The target is a transcriptional regulator from a Chloroflexota bacterium.

Target sequence: MRRPAYNRTDFDHFARVLIGRWEFAVELQARWESFDGEQHAVLTEDWPVNNDIHQNLADYVAGHELTEDQEAQWSKLNKLVAEHTEALRKMGYRVRIPKVGKERAVA

Starting antibody Fv, with each chain numbered sequentially: VH: EVQLVESGGGLVQPGGSLRLSCAASGFTLNYYPMHWVRQAPGKGLEWVAYIYANFDLKDYADSVKGRFTISADTSKNTAYLQMNSLRAEDTAVYYCARKLDEYYGPPVYGFEYWGQGTLVTVSS VL: DIQMTQSPSSLSASVGDRVTITCRASQDIFSYLAWYQQKPGKAPKLLIYSADTLQSGVPSRFSGSGSGTDFTLTISSLQPEDFATYYCQQGFSIRRTFGQGTKVEIK

Predicted starting complex, target first:
């Protein structure tokens, strides 16, 4: 059974958005100690939405041959994720790595 | 303050062309997805097109694909909708719209900012 | 494209009534749904995003619920300024399709 998935324009758009959100969170690392606990909570509370976007992108990759541009964006995202997941988790971000495959991971 | 102002609407014959403008102020248009939404008289809202100028991304509703072209001029902070081969069913008020934030909060924000609309009438 | 179907197309109600409007998506859109209010001659106004989150400045008598394919907008006690047309919009795809609208009229 096929689950609803992004179309090509959705992939192009949300890959760039998610990369930007990762880059922003990484930049906050240098200033993290200057924020109080309420600010930490506000900055991290919406991260689960980004996990959803990442999973939707992974589902797209599993079902489509990527263009050169899409491959570049996907590779850039996964490099950011590989390099920074542990740092973001220490900051309080609830990062989850998507499962790549024909069937989406069950909740 | 964020403002969007549409212009360029008017009366045009079927098969004719018209270019709409969406002038943005209070933010840099290039860094936000910009959308066109239209509403025929007495009818509902219909999404028409979007552009994310920073990445040269565009998409169109099937009803206008091949006839309409969306673009942006960064130096004027303005998005455009070039409408060709106009038909009677293209008669509508055309709005430009932007979501609240691209990089913070939920990526599924609705359209917080709308222009006042510009009327396009396609009539024989 | 994702089709959005609203029900009812119109309704008549009195001040103080509880009003319920439903919206159905042609596929799973998770919680990526917005509700708008539109008065004659005006641009639409965002009421709710992410299915259940009130936009800043929107009165608490408005509430949203649902996920997947079935969504509801509720006005708990209708006020004179609430007579308007209401639209749902899916935000899952960048191709942001709308429901056909529900006109709320004074009885």
């Amino acid at each position: 059974m096929r689950r609803p998935a992004y179309n090509r324009t959705d992939f192009d758009h949300f890959a760039r958005v998610l990369i930007g959100r990762w880059e922003f969170a990484v930049e906050l690392q240098a200033r993290w100690e200057s924020f109080d606990g309420e600010q930490h909570a506000v900055l991290t509370e919406d991260w689960p939405v980004n996990n959803d976007i990442h999973q939707n992108l992974a589902d797209y990759v599993a079902g489509h041959e990527l263009t050169e541009d899409q491959e570049a964006q996907w590779s850039k995202l996964n490099k950011l994720v590989a390099e920074h997941t542990e740092a973001l988790r220490k900051m309080g971000y609830r990062v989850r790595i998507p499962k790549v495959g024909k069937e989406r991971a069950v909740a | 303050e964020v403002q969007l102002v549409e212009s360029g609407g008017g009366l045009v014959q079927p098969g004719g062309s018209l270019r709409l403008s969406c002038a943005a102020s209070g933010f840099t248009l290039n860094y936000y997805p910009m959308h066109w939404v239209r509403q025929a008289p007495g009818k509902g809202l219909e999404w028409v097109a979007y552009i994310y100028a920073n990445f040269d991304l565009k998409d169109y509703a099937d009803s206008v694909k091949g006839r309409f072209t969306i673009s942006a001029d960064t130096s004027k902070n303005t998005a455009y909708l070039q409408m060709n081969s106009l038909r009677a069913e293209d008669t509508a008020v055309y709005y430009c719209a932007r979501k609240l934030d691209e990089y913070y909060g939920p990526p599924v924000y609705g359209f917080e900012y709308w222009g006042q609309g510009t009327l396009v009438t396609v009539s024989s | 494209d994702i089709q959005m179907t609203q029900s009812p197309s119109s309704l008549s109600a009195s001040v103080g009534d509880r009003v319920t409007i439903t919206c159905r998506a042609s596929q799973d859109i998770f919680s990526y749904l917005a509700w708008y209010q539109q008065k004659p001659g005006k641009a639409p106004k965002l009421l709710i995003y992410s299915a259940d989150t009130l936009q800043s400045g929107v009165p608490s008598r408005f509430s949203g619920s649902g996920s997947g394919t079935d969504f509801t907008l509720t006005i708990s006690s209708l006020q004179p300024e609430d007579f308007a047309t209401y639209y749902c919009q899916q935000g899952f795809s960048i191709r942001r399709t709308f429901g056909q609208g529900t006109k709320v009229e004074i009885k």

All structures and outcomes here were computed, and none was measured.

Predicted binding after heavy Y52W/Y103M and light I94V was better than that of the starting design, making this variant the running best. Heavy Tyr52 had rested against target His13, and in a shifted pose the larger tryptophan also reached Arg16 and Val17. Heavy Met103 lost the tyrosine's contact with target Gly20, which heavy Tyr104 took up. Light Val94 kept its backbone hydrogen bond to target Asp10 and its contact with His13, and added Thr9. The broader aromatic surface may have helped, but no mutation was tested alone.

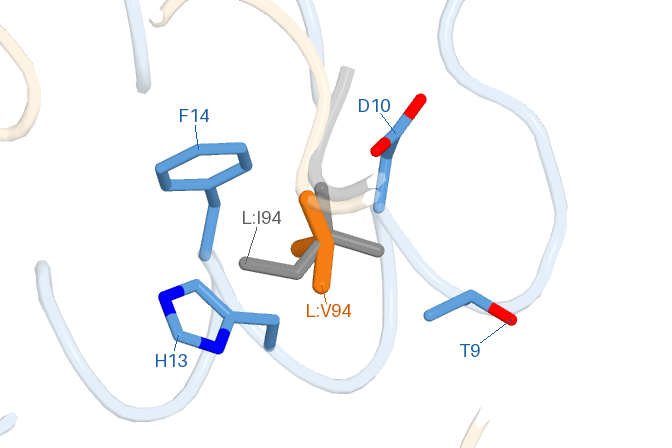
Light I94V, with the old side chain gray, the new one orange, and target Thr9, Asp10, His13 and Phe14 blue. Throughout, dashed lines are the polar contacts of just the one model drawn; the text counts only contacts that most of the models share.

The predicted effect of heavy P33L was much weaker binding, so proline stayed. This CDR-H1 residue had sat against target His13, whereas the leucine variant could not be placed reliably. The loop may have depended on proline's compact, rigid ring.

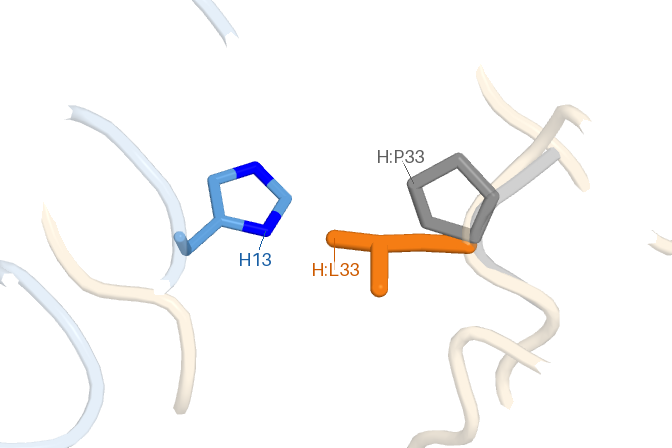
Heavy P33L laid onto the earlier design's pose, beside target His13.

In the light S93N variant, the modelled bond with the target was stronger than in the running best, and the mutation was kept. Serine had hydrogen-bonded to target Asp10, but asparagine had no steady partner. The pose moved, and heavy Tyr50 lost its packing against target Thr9 while heavy Asp59 lost its hydrogen bond to that residue. These losses did not explain the improvement.

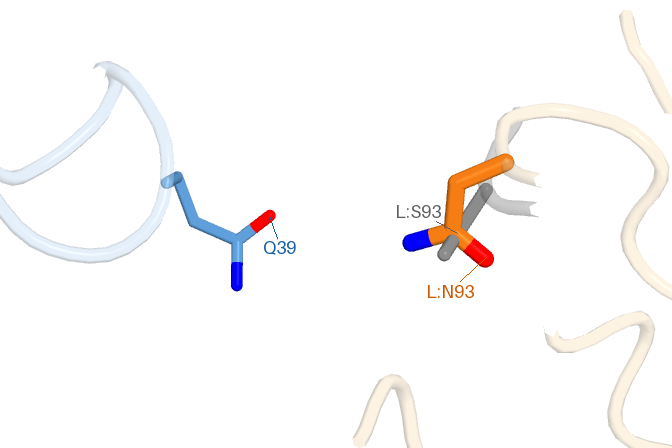
Light S93N near target Gln39, with the old binder laid onto the new pose.

Heavy F55M was predicted to weaken binding and was dropped. By now this CDR-H2 phenylalanine lay against target Phe14, Val49 and Ile53. Methionine met target Arg16 instead, in a shifted pose. A rigid ring probably suited the hydrophobic patch better than a flexible chain, and new hydrogen bonds to target Thr9 and His13 apparently did not compensate.

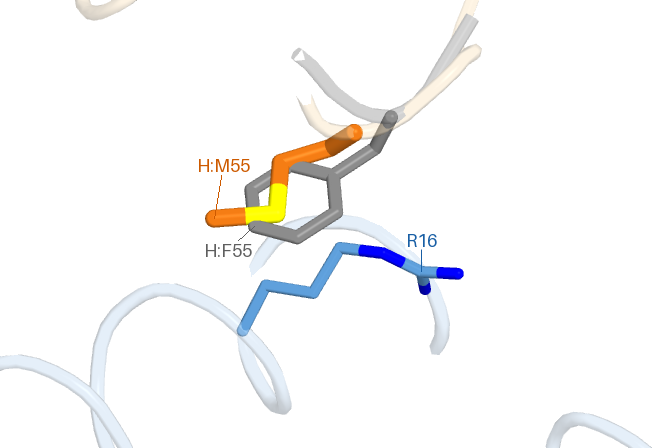
Heavy F55M near target Arg16, with the old binder laid onto the new pose.

For the heavy E102Q and light N93R variant, computed binding was far weaker than that of the running best, so neither mutation was kept. Neither original residue had a steady target contact, and the variant gave no trustworthy pose, leaving the loss unexplained.

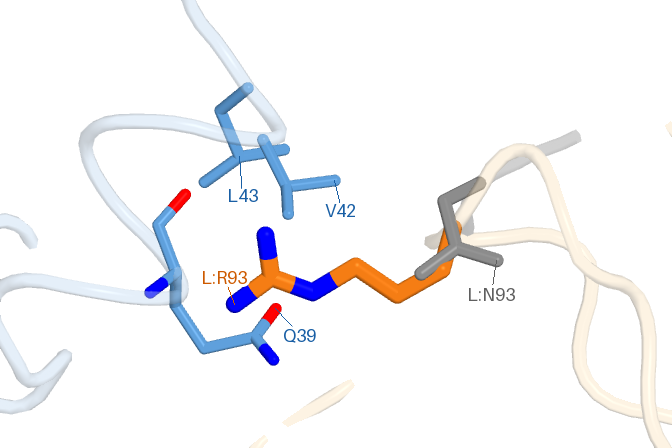
Light N93R laid onto the earlier design's pose, near target Gln39, Val42 and Leu43.

Expected binding after light Y32R was worse than that of the running best, and tyrosine stayed. It had leaned on target Phe24 and hydrogen-bonded to Glu27. With arginine the binder shifted, forming a salt bridge to target Asp52 and a hydrogen bond to the Val49 backbone. These seemed a poor trade for a ring that offered both packing and a polar tip.

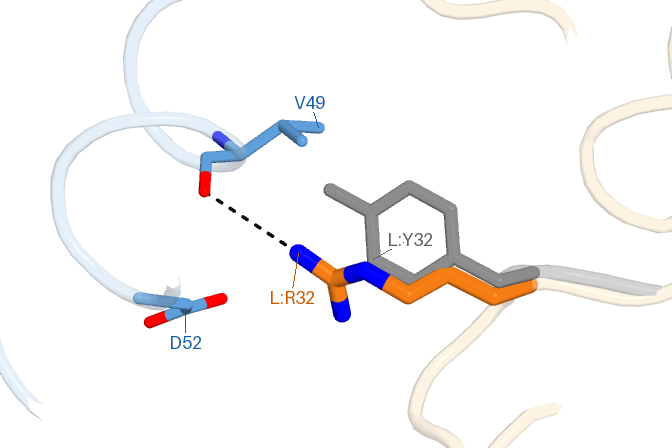
Light Y32R near target Val49 and Asp52, with the old binder laid onto the new pose.

The predicted effect of light F30W was a large drop in binding, and it was discarded. This CDR-L1 phenylalanine had nestled against target Leu28, Arg31 and Phe35. No dependable pose emerged with tryptophan, perhaps because its double ring was too bulky for the site.

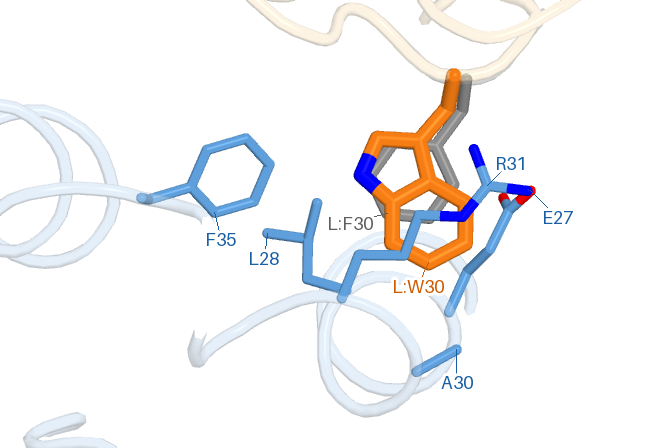
Light F30W laid onto the earlier design's pose, with target Glu27, Leu28, Ala30, Arg31 and Phe35.

In the heavy M103D and light F30L variant, modelled binding was stronger than in the running best, and both mutations were carried forward. As the pose shifted, light Leu30 kept target Leu28 and Arg31 and exchanged Phe35 for Glu27. Heavy residue 103 only grazed target Arg16, before and after. Leucine may have fitted more easily, or aspartate may have benefited from the nearby positive charge, but the two effects could not be separated.

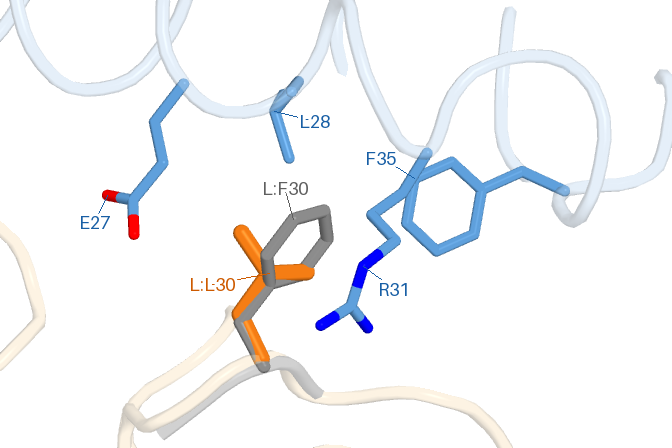
Light F30L with target Glu27, Leu28, Arg31 and Phe35.

Heavy Y104R with light Y32I was predicted to weaken binding, and the pair was set aside. Heavy Tyr104 had covered target Gly20, while arginine merely brushed Glu23. Light Ile32 still met target Phe24 but lost both the packing and the hydrogen bond with Glu27, which light Leu30 also left. This again suggested a preference for tyrosine at light 32, though the heavy mutation could have contributed.

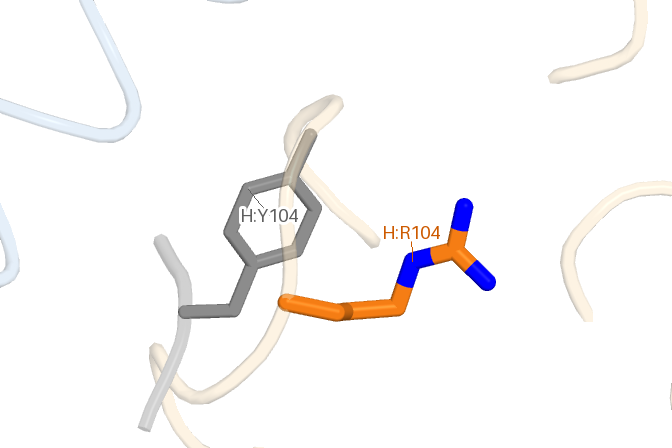
Heavy Y104R, with the old binder laid onto the new pose and no target residue close enough to draw.

For heavy W52K, computed binding was far weaker than that of the running best, so tryptophan remained. Its ring had lain against target Val17. Lysine formed a salt bridge with target Asp46 but sat near the like-charged Arg21, while heavy Asp59 came close to target Glu45. Lost hydrophobic packing and charge repulsion probably outweighed the new ion pair.

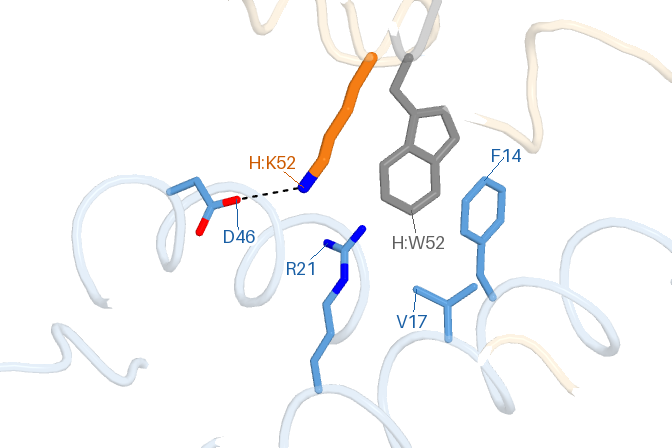
Heavy W52K with target Phe14, Val17, Arg21 and Asp46.

Predicted binding after light Q27N/L30E was far worse than that of the running best, and both mutations were dropped. Light Gln27 had hydrogen-bonded to target Gln39, and light Leu30 had touched target Glu27, Leu28 and Arg31. The variant had no reliable pose. Asparagine may have been too short for the hydrogen bond, or glutamate poorly suited to a partly hydrophobic site beside another acid.

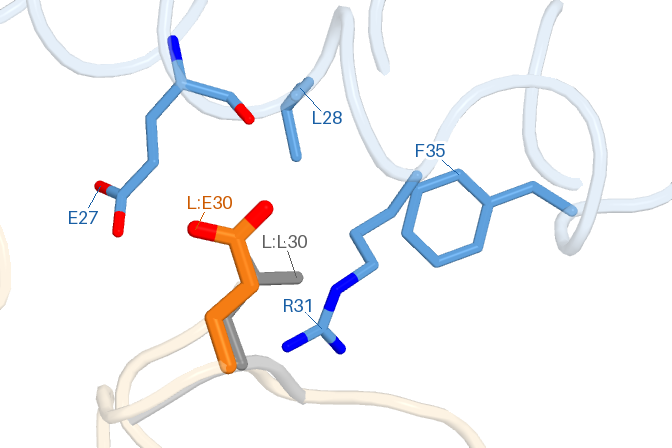
Light L30E laid onto the earlier design's pose, with target Glu27, Leu28, Arg31 and Phe35.

The expected effect of heavy Y32F was that binding stayed about the same, and the running best stood. Both rings rested on target His13, suggesting that the hydroxyl added little.

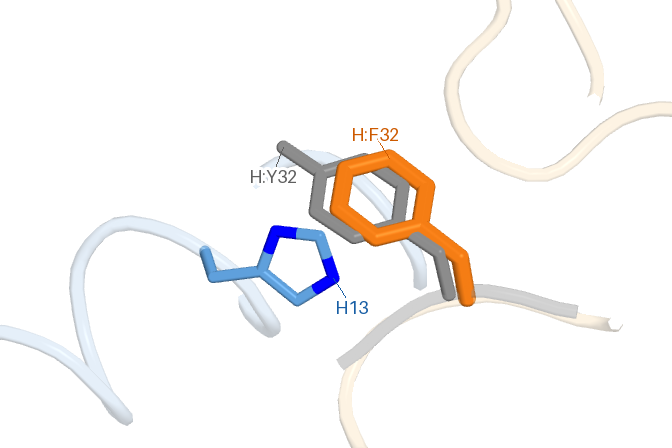
Heavy Y32F beside target His13.

In the heavy N54W variant, the computed bond with the target was stronger, and it became the running best. Asparagine had touched only target Phe14. Tryptophan kept that contact and extended to Arg3, Tyr6 and Asp10. Elsewhere, heavy Pro107 gained packing against target Gly20, and light Asp28 against target Phe35. The broad indole probably covered surface that the small amide had left exposed.

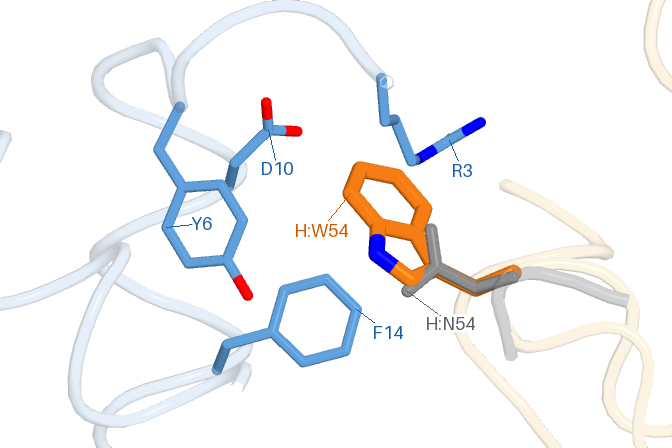
Heavy N54W with target Arg3, Tyr6, Asp10 and Phe14.

Heavy G105S/F111L was predicted to leave binding about unchanged and was not adopted. Consistent with that, neither CDR-H3 position steadily engaged the target, before or after.

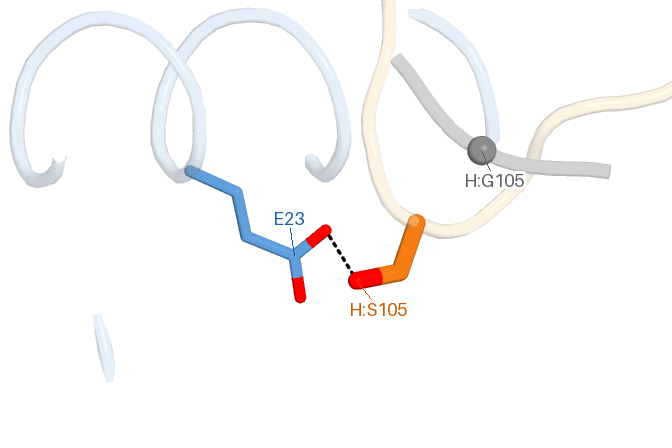
Heavy G105S near target Glu23.

For heavy P106G/G110A with light F92L, expected binding was on par with that of the running best, which was retained. Heavy residue 106 still only skimmed target Gly20, and heavy 110 still lacked a steady partner. Light Leu92 held target Phe24 and Phe35 but lost the phenylalanine's contacts with Leu28 and Leu43. Gains elsewhere, such as heavy Tyr104 meeting target Arg16, may have offset that loss.

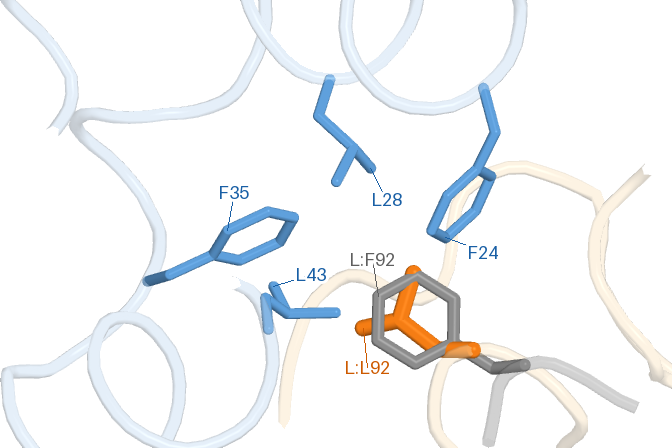
Light F92L with target Phe24, Leu28, Phe35 and Leu43.

Modelled binding after heavy P106G/P107F and light N93I was about level with that of the running best, so these mutations were left out. Heavy Gly106 lost the proline's faint contact with target Gly20, and heavy residue 107 moved from target Gly20 to Arg21. Light Ile93 just reached target Val42 and Leu43, where asparagine had made no steady contact. The added hydrophobic bulk seemed to bury little new surface.

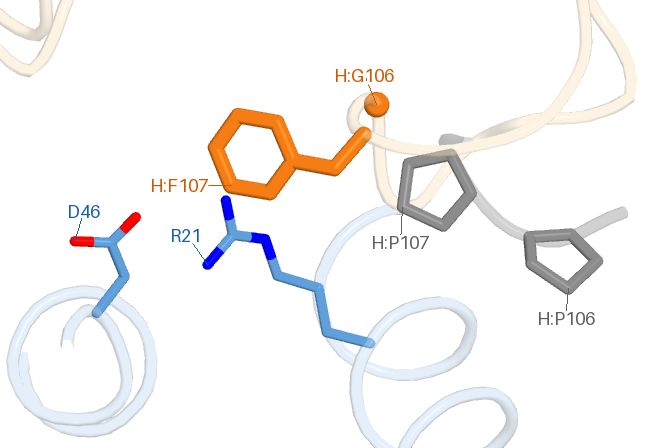
Heavy P106G/P107F near target Arg21 and Asp46, with the old binder laid onto the new pose.

The best design overall carried heavy Y52W/N54W/Y103D and light F30L/S93N/I94V. It was predicted to bind far better than the start, with a confidently modelled interface.

Final sequence: VH: EVQLVESGGGLVQPGGSLRLSCAASGFTLNYYPMHWVRQAPGKGLEWVAYIWAWFDLKDYADSVKGRFTISADTSKNTAYLQMNSLRAEDTAVYYCARKLDEDYGPPVYGFEYWGQGTLVTVSS VL: DIQMTQSPSSLSASVGDRVTITCRASQDILSYLAWYQQKPGKAPKLLIYSADTLQSGVPSRFSGSGSGTDFTLTISSLQPEDFATYYCQQGFNVRRTFGQGTKVEIK

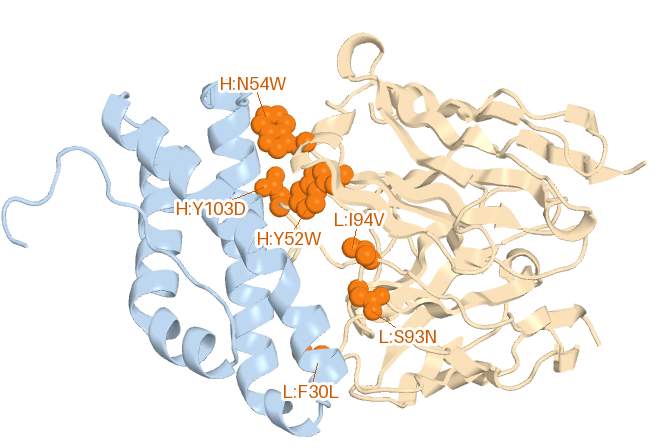
The whole final complex, with the target pale blue, the binder pale orange, and side chains that differ from the start as orange spheres.

The predictions favored large aromatics in heavy CDR-H2: Trp52 on target Val17, Trp54 across target Arg3, Tyr6, Asp10 and Phe14, and Phe55 on target Phe14, Val49 and Ile53. Heavy Tyr31, never varied, added packing and hydrogen bonds around target Asp10 and His13, while heavy 32 accepted either tyrosine or phenylalanine.

On the light chain, they favored Tyr32 against target Phe24 and Glu27, a moderately sized hydrophobic residue at 30, and phenylalanine or leucine at 92. Light Gln27 and Asp28 supplied polar contacts to target Gln39, Arg31 and Ser34.

The predictions argued against trading key interface aromatics for charged or flexible side chains, even when a salt bridge appeared, and against tryptophan at light 30 or leucine in place of heavy Pro33.